# Mutating a minibinder against a Methanocalculus phosphoribosyltransferase domain-containing protein

The target is a phosphoribosyltransferase domain-containing protein from Methanocalculus.

Target sequence: MWMMLKDLVERIKRDASVDEDGLIQMQGFIHHLADTNLLQNCGCALAEIFRHYQPTKILTAEVSGILAALPAGIELDIPVLIARKELPKTMQGLEIHEKARSRTKGTETSLFILTEHIREHDRILIIDDVLARGETASALIRLARRSGAAVVGVGVLVEKRYEAGRARIEPEIPVHALCTIISVEDGVIRFADDM

Starting minibinder: MTSFEIRKFINRFVRSSNDIDFLEAILKKVREAIRRLEASARRGGGSSPRDLQRFIDELHPIAADVRIAILKAERRRRRS

The predicted pose of the binder on its target:
Amino acid sequence: MWMMLKDLVERIKRDASVDEDGLIQMQGFIHHLADTNLLQNCGCALAEIFRHYQPTKILTAEVSGILAALPAGIELDIPVLIARKELPKTMQGLEIHEKARSRTKGTETSLFILTEHIREHDRILIIDDVLARGETASALIRLARRSGAAVVGVGVLVEKRYEAGRARIEPEIPVHALCTIISVEDGVIRFADDM
Amino acid sequence: MTSFEIRKFINRFVRSSNDIDFLEAILKKVREAIRRLEASARRGGGSSPRDLQRFIDELHPIAADVRIAILKAERRRRRS
Repeated sequence: MWMMLKDLVERIKRDASVDEDGLIQMQGFIHHLADTNLLQNCGCALAEIFRHYQPTKILTAEVSGILAALPAGIELDIPVLIARKELPKTMQGLEIHEKARSRTKGTETSLFILTEHIREHDRILIIDDVLARGETASALIRLARRSGAAVVGVGVLVEKRYEAGRARIEPEIPVHALCTIISVEDGVIRFADDM
Repeated sequence: MTSFEIRKFINRFVRSSNDIDFLEAILKKVREAIRRLEASARRGGGSSPRDLQRFIDELHPIAADVRIAILKAERRRRRS
């Protein structure tokens, strides 16, 4: 079965590049110059995948996660809760946070939400642009669960399968990716559907 | 016929269609099929839950393809 979105895979094949460090560069159509038709298609695809789980709210992290989450929220007609990397001091005591850390790099990012924006009856769909090691997704799952809400799924535009973030989330929570990258070797991106 | 071949076959008919009413009818039927399979999985009467989830997972990409075909048809209509 082919779960990937053809429009996204074809765009990455055409316009993504790989830098000297092997990092995949998509800023020309996602991260800096956002192709709104492509992102609308992506959001609608994620919406169709998750519609029958009956989510009540999408949870994402700023900044790039918003690009995938907002079109999906529009299509599902549900709000998008955005975890912020910092909050004003006037909001102390009104928030909860979780940390997302890179074990390889040792860096750490805090993700904050206001507790009034999520309730125990909520059914949370987590959406992000990229699933790599799963640190961001795991932190968002913990935020939702600390609020008493159920997490019904994780949807992403691009999964870097070689970073194994999916394994930290499944089978407990379903994960769907619109594009799955198996490897990056010598500047060449290999996709799951090319196998 | 694999699910990949089924999805590719359906895309041949829907991807360039300008008949939005036809596409919406197809989408409605696919969404209904998903709901029926999900309801059957909750009741536990027939097929195994794993088999039912497999069928549901095969229908999601088809629903997405049809929805995107509608979007593309709407964009073409707005430009004409």

All structures and binding outcomes here are computed predictions, so experiments might show something different.

## 1. I68->A + R75->K

This mutant is expected to be a much weaker binder than the starting design, which remains the incumbent. Originally, binder I68 rests against target L5 and N41, while binder R75 hydrogen-bonds to target N37, Q40 and N41. The mutant cannot be placed reliably on the target, and either shortened side chain could be responsible.

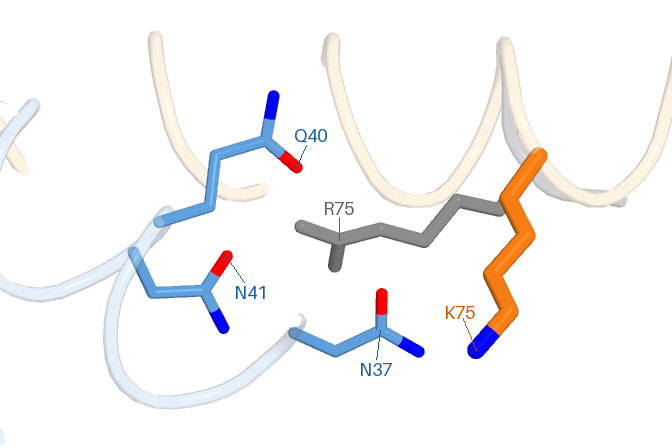
R75->K near target N37, Q40 and N41, overlaid on the earlier pose, with the old side chain gray, the new one orange and target residues blue. Each close-up shows one of several predicted models, with close polar atoms joined by dashes; the text counts only contacts that most of the models share.

## 2. F4->W + R75->F

Again the expectation is a much weaker binder, and no dependable binding mode emerges. Binder F4 only grazes target W2 beforehand, so suspicion falls on position 75, where phenylalanine cannot supply arginine's hydrogen bonds. The added tryptophan may also contribute.

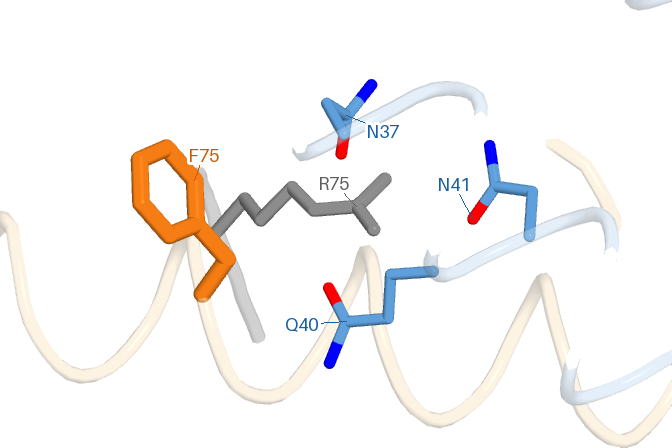
R75->F beside target N37, Q40 and N41.

## 3. D57->Y + P61->W

The pair is expected to make a much stronger binder, which becomes the incumbent. Where binder P61 meets only target M3, W61 reaches target M3, M4, L5, I49 and L178. Binder Y57 lies against target M3 and H176, and binder R54 and E58 pick up contacts with target M1 and M3, respectively. Covering hydrophobic surface with a broad indole ring plausibly explains the gain, though the two mutations are not separated here.

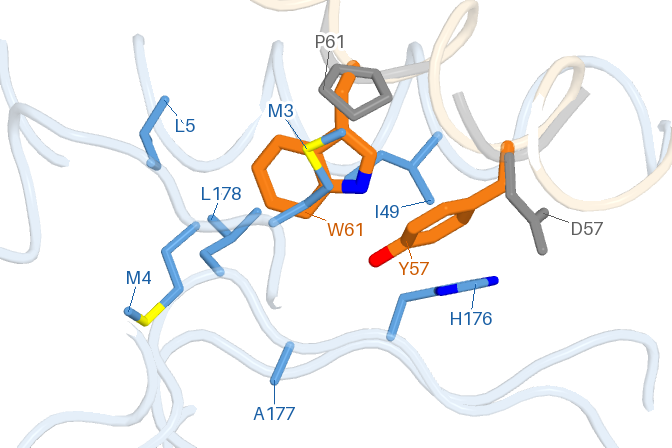
P61->W and D57->Y among target M3, M4, L5, I49, H176 and L178.

## 4. H60->Y + A63->V

A stronger binder is expected, and both mutations are carried forward. Binder Y60 stays against target H52 but gives up histidine's hydrogen bonds and its contact with target I49. Binder V63 offers target E48 a larger surface than alanine does. Elsewhere, binder R67 gains a salt bridge to target E48 and binder Y57 a hydrogen bond to target H176, so the benefit may be partly indirect.

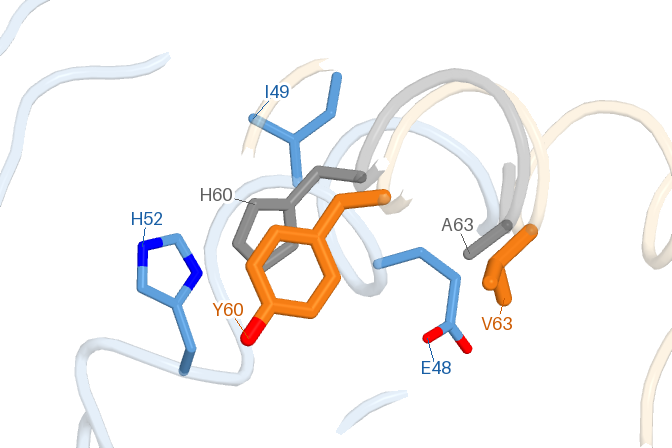
H60->Y and A63->V with target E48, I49 and H52.

## 5. E58->Q + W61->E

This combination is expected to be a far weaker binder than the incumbent. Binder E61 touches target W2 and hydrogen-bonds to the M3 backbone, but abandons target M4, L5, I49 and L178. Binder Q58 lets go of target M3. A carboxylate is probably a poor substitute for tryptophan on so oily a patch.

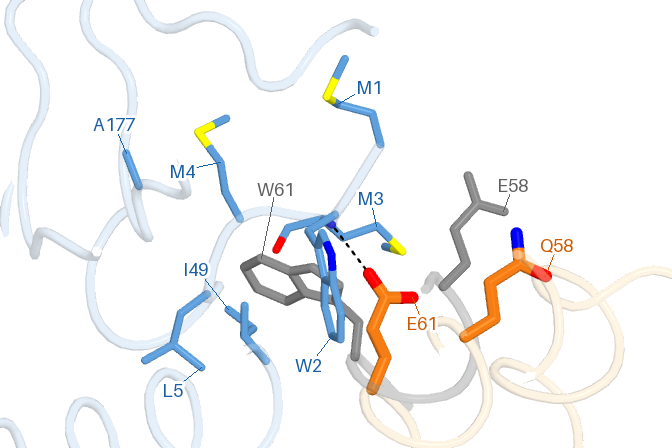
W61->E and E58->Q near target W2, M3, M4, L5 and I49.

## 6. Y57->W + R75->I

The incumbent stays, as this mutant is expected to be a much weaker binder. Binder W57 still hydrogen-bonds to target H176, although it loses target M3. Binder I75 merely brushes target N37, with none of arginine's hydrogen bonds, which looks like the more serious loss.

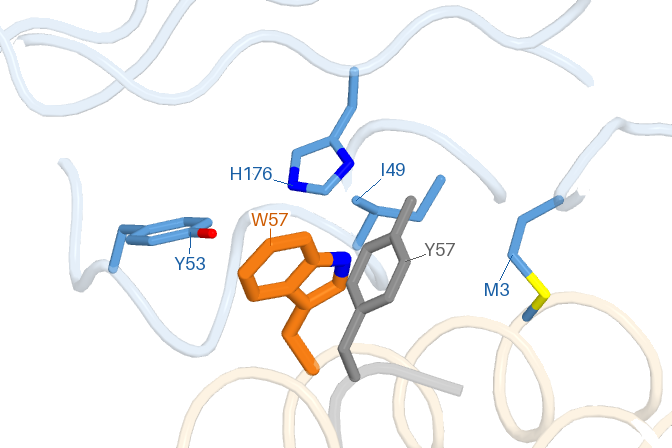
Y57->W with target M3, I49, Y53 and H176.

## 7. Y60->H + A64->K

Here too a much weaker binder is expected, and its position on the target is uncertain. Histidine at binder position 60 is tolerated in earlier designs, which points toward the lysine. Binder A64 sits directly against target A45, where a long, charged side chain probably has no room.

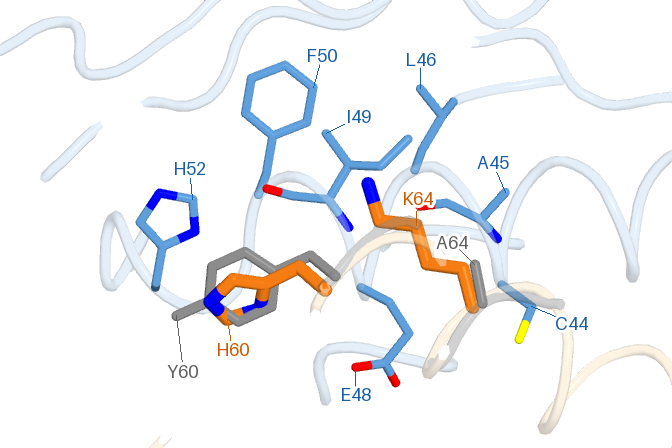
A64->K and Y60->H, overlaid on the earlier pose, near target C44, A45, E48, I49 and H52.

## 8. R54->Y + V63->E

The mutant is expected to be a weaker binder and is set aside. Binder E63 gains a hydrogen bond to target H52 but puts its negative charge beside target E48, and binder R67 loses its salt bridge to that glutamate. Repulsion is a reasonable explanation, since binder position 54 has little contact to lose.

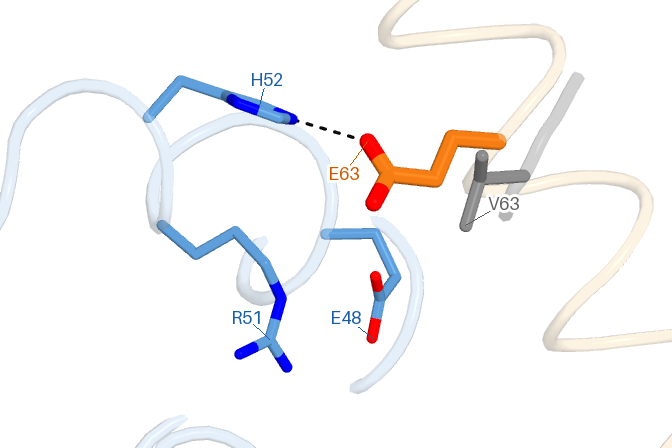
V63->E beside target E48, R51 and H52.

## 9. Y60->F + R67->H

Expected binding is about the same, so the incumbent is kept. Binder F60 still leans on target H52, suggesting that the tyrosine hydroxyl is dispensable. Binder H67 gives up salt bridges to target E48 and E75, but hydrogen-bonds to E48 and touches target C44 and E75. It also removes a positive charge near target R51, which may offset the loss.

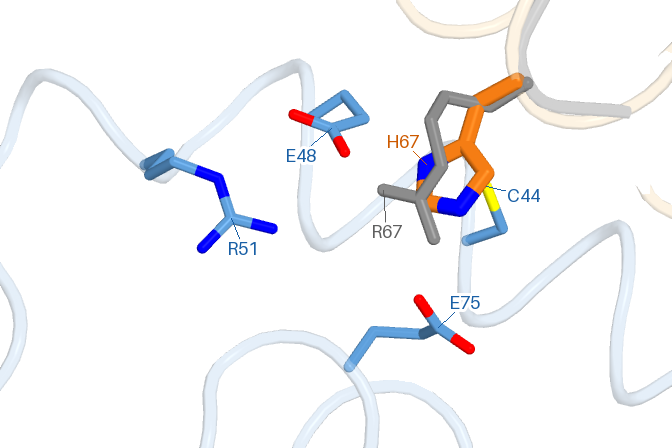
R67->H among target C44, E48, R51 and E75.

## 10. R15->S + R67->H

This mutant is expected to be a comparable binder and is not adopted. Binder H67 now hydrogen-bonds to target E48 and E75. Binder S15 loses arginine's salt bridges to target D7 and E10, but also escapes the like charge of target K6. Those effects may cancel, or both may be small.

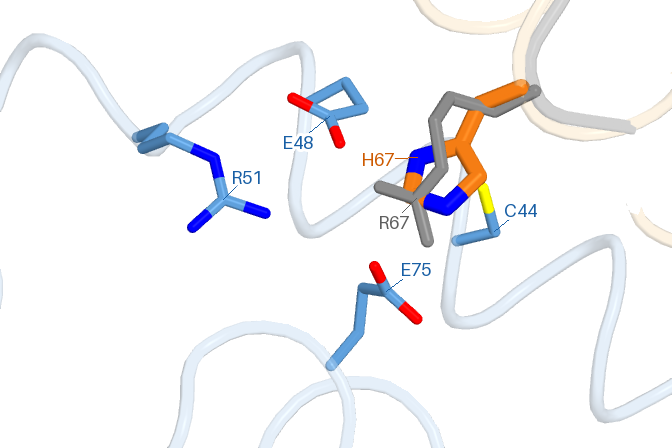
R67->H with target C44, E48, R51 and E75.

## 11. E38->G + R67->A

A far weaker binder is expected from this pair. Binder A67 scarcely reaches target C44 and offers nothing to the glutamates that arginine and histidine engage. Binder E38 has only a marginal contact with target H52, but glycine could destabilize its helix, so the cost may be shared.

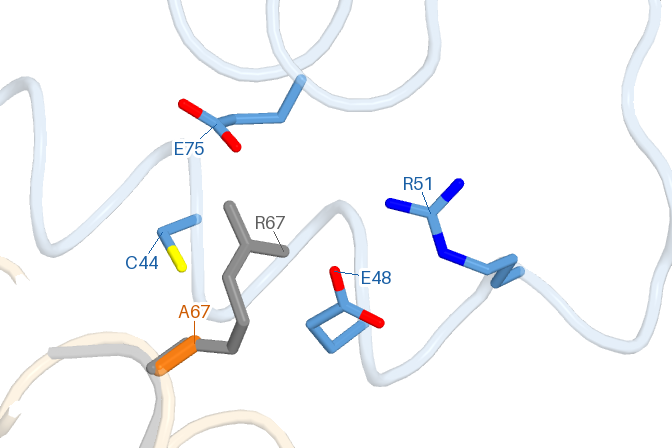
R67->A near target C44, E48, R51 and E75.

## 12. E58->D + R67->F

The result is expected to be a weaker binder. Binder D58 keeps its contact with target M3. Binder F67 lies against target C44 and E75 but cannot hydrogen-bond to the glutamates. Taken together, the mutants at 67 suggest that both bulk and polar bonding help, although each carries a second mutation.

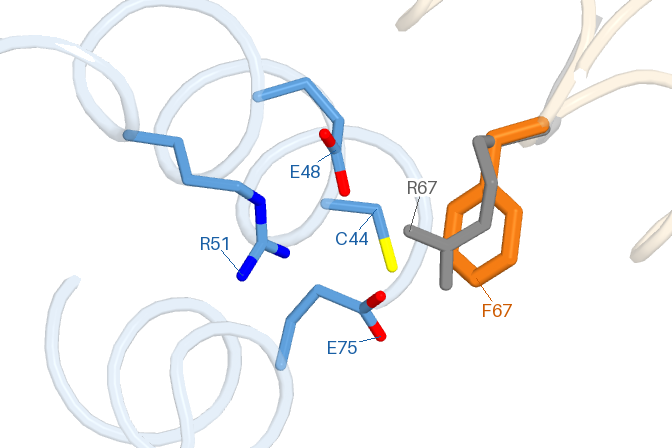
R67->F beside target C44, E48, R51 and E75.

## 13. L71->N + K72->Y

These mutations are also expected to give a weaker binder. Binder N71 trades leucine's contacts with target Q40 and C44 for a hydrogen bond to target N41, while binder Y72 replaces a salt bridge to target D7 with a hydrogen bond. Binder R67 and I68 lose touch with target C44 as well, so looser packing there may be the cause.

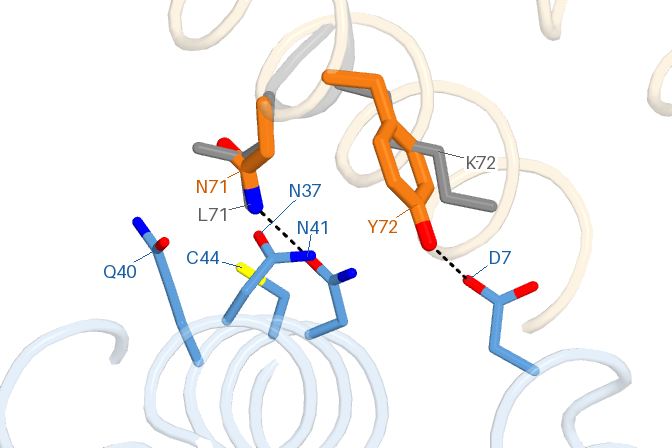
L71->N and K72->Y with target D7, N37, Q40, N41 and C44.

## 14. Y57->D + I62->V

This mutant is expected to be a stronger binder and takes over as the incumbent. The restored binder D57 leaves target M3 and H176 and hydrogen-bonds to target H52 and Y53. Binder position 62 has no lasting contact before or after, so any effect there is presumably indirect. Binder W61 slips away from target L5, evidently an affordable loss. The outcome also suggests that tryptophan supplied most of the gain in mutant 3.

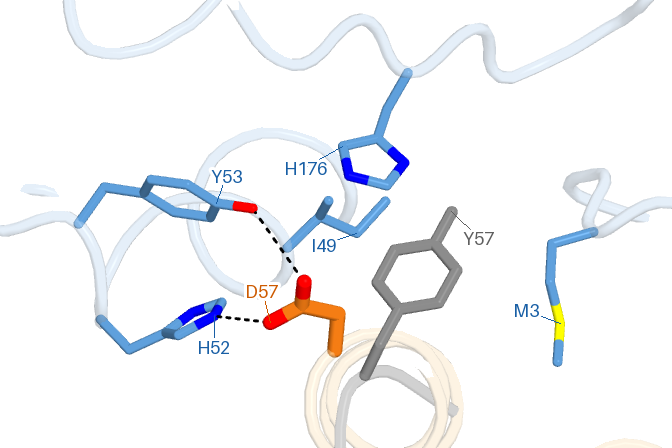
Y57->D among target M3, I49, H52, Y53 and H176.

## 15. I70->Q + K72->N

Neither a stronger nor a weaker binder is expected, and the incumbent stands. Binder position 70 stays out of the interface. Binder N72 exchanges the salt bridge with target D7 for a hydrogen bond to target N41, so that bridge appears replaceable.

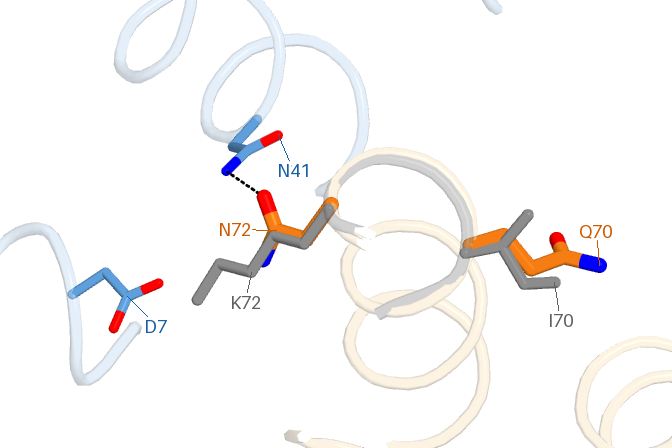
K72->N and I70->Q, shown with target D7 and N41.

## 16. R7->Y + L71->F

The expectation is a much weaker binder. Binder Y7 loses arginine's contact with target M3 and its hydrogen bond to the target M4 backbone. Binder F71 keeps target C44 but loses Q40, and binder R75 no longer bonds to the target N37 backbone. The ring may disturb its neighbor, though either mutation could account for the drop.

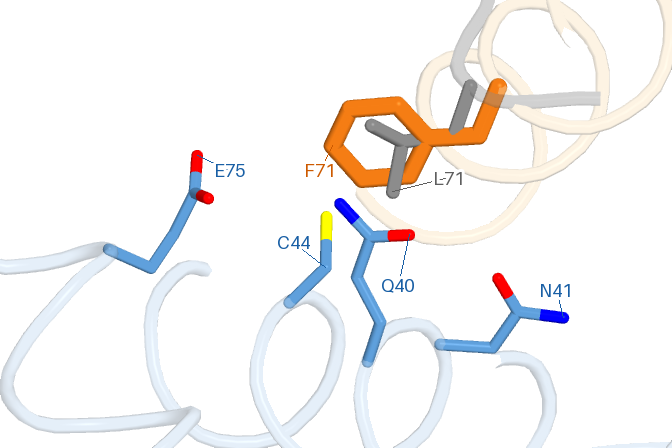
L71->F near target Q40, N41, C44 and E75.

## 17. R15->L + R75->W

This pair is likewise expected to make a much weaker binder. Binder W75 only skims target N37, the hydrogen-bond network disappears, and binder L71 parts from target Q40. Binder L15 loses contact with target K6, but removing that arginine is tolerated in mutant 10, making position 75 the likelier cause.

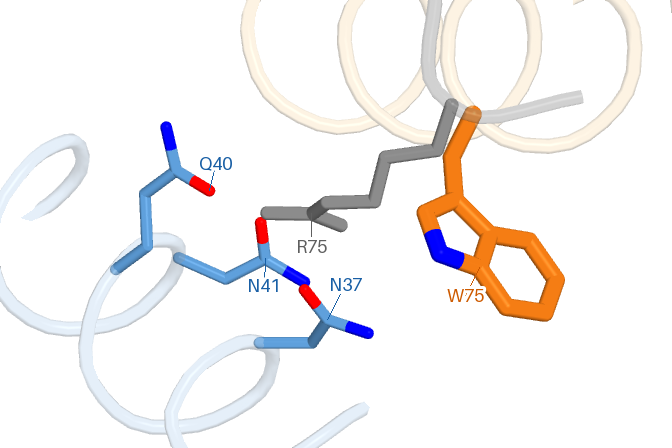
R75->W beside target N37, Q40 and N41.

## 18. V63->I + I68->K

The mutant is expected to be a far weaker binder, with no trustworthy placement on the target. In the incumbent, binder I68 nestles among target L5, N41 and C44, where burying a lysine charge would probably be costly. Extra bulk at binder position 63 could add to the problem.

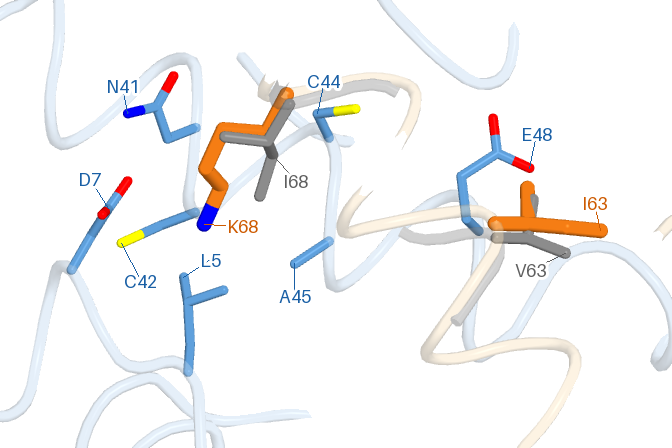
I68->K and V63->I, overlaid on the earlier pose, near target L5, N41, C44, A45 and E48.

## The resulting design and what the target wants

Mutant 14 is the best overall and is expected to be a much stronger binder than the starting design. Its net mutations are H60->Y + P61->W + I62->V + A63->V.

Final sequence: MTSFEIRKFINRFVRSSNDIDFLEAILKKVREAIRRLEASARRGGGSSPRDLQRFIDELYWVVADVRIAILKAERRRRRS

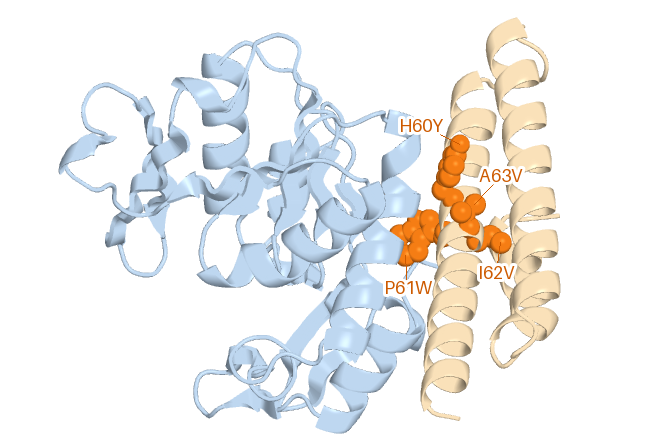
The final complex, with the target pale blue, the binder pale orange and the side chains that differ from the start as orange spheres.

The predictions favor an interface carried by the binder's third helix, though paired mutations make each position's role an inference. At one end, they favor tryptophan at 61 over target M3, M4, I49 and L178, an aromatic ring at 60 against target H52, and aspartate at 57 bonding to target H52 and Y53.

Along the middle, they favor valine at 63, a small residue at 64 opposite target A45, and aliphatic side chains at 68 and 71 around target C44. Position 67 suits a sizable hydrogen-bond donor, arginine or histidine, facing target E48 and E75. At the far end, they favor arginine at 75 for target N37, Q40 and N41, since every mutant replacing it is predicted to bind much more weakly. Binder R7 on the first helix may also be worth keeping, while positions 15, 70 and 72 look more forgiving.

On the binder, the predictions argue against acidic residues at 61 or 63, lysine at 64 or 68, and trimming 67 or 68 to alanine.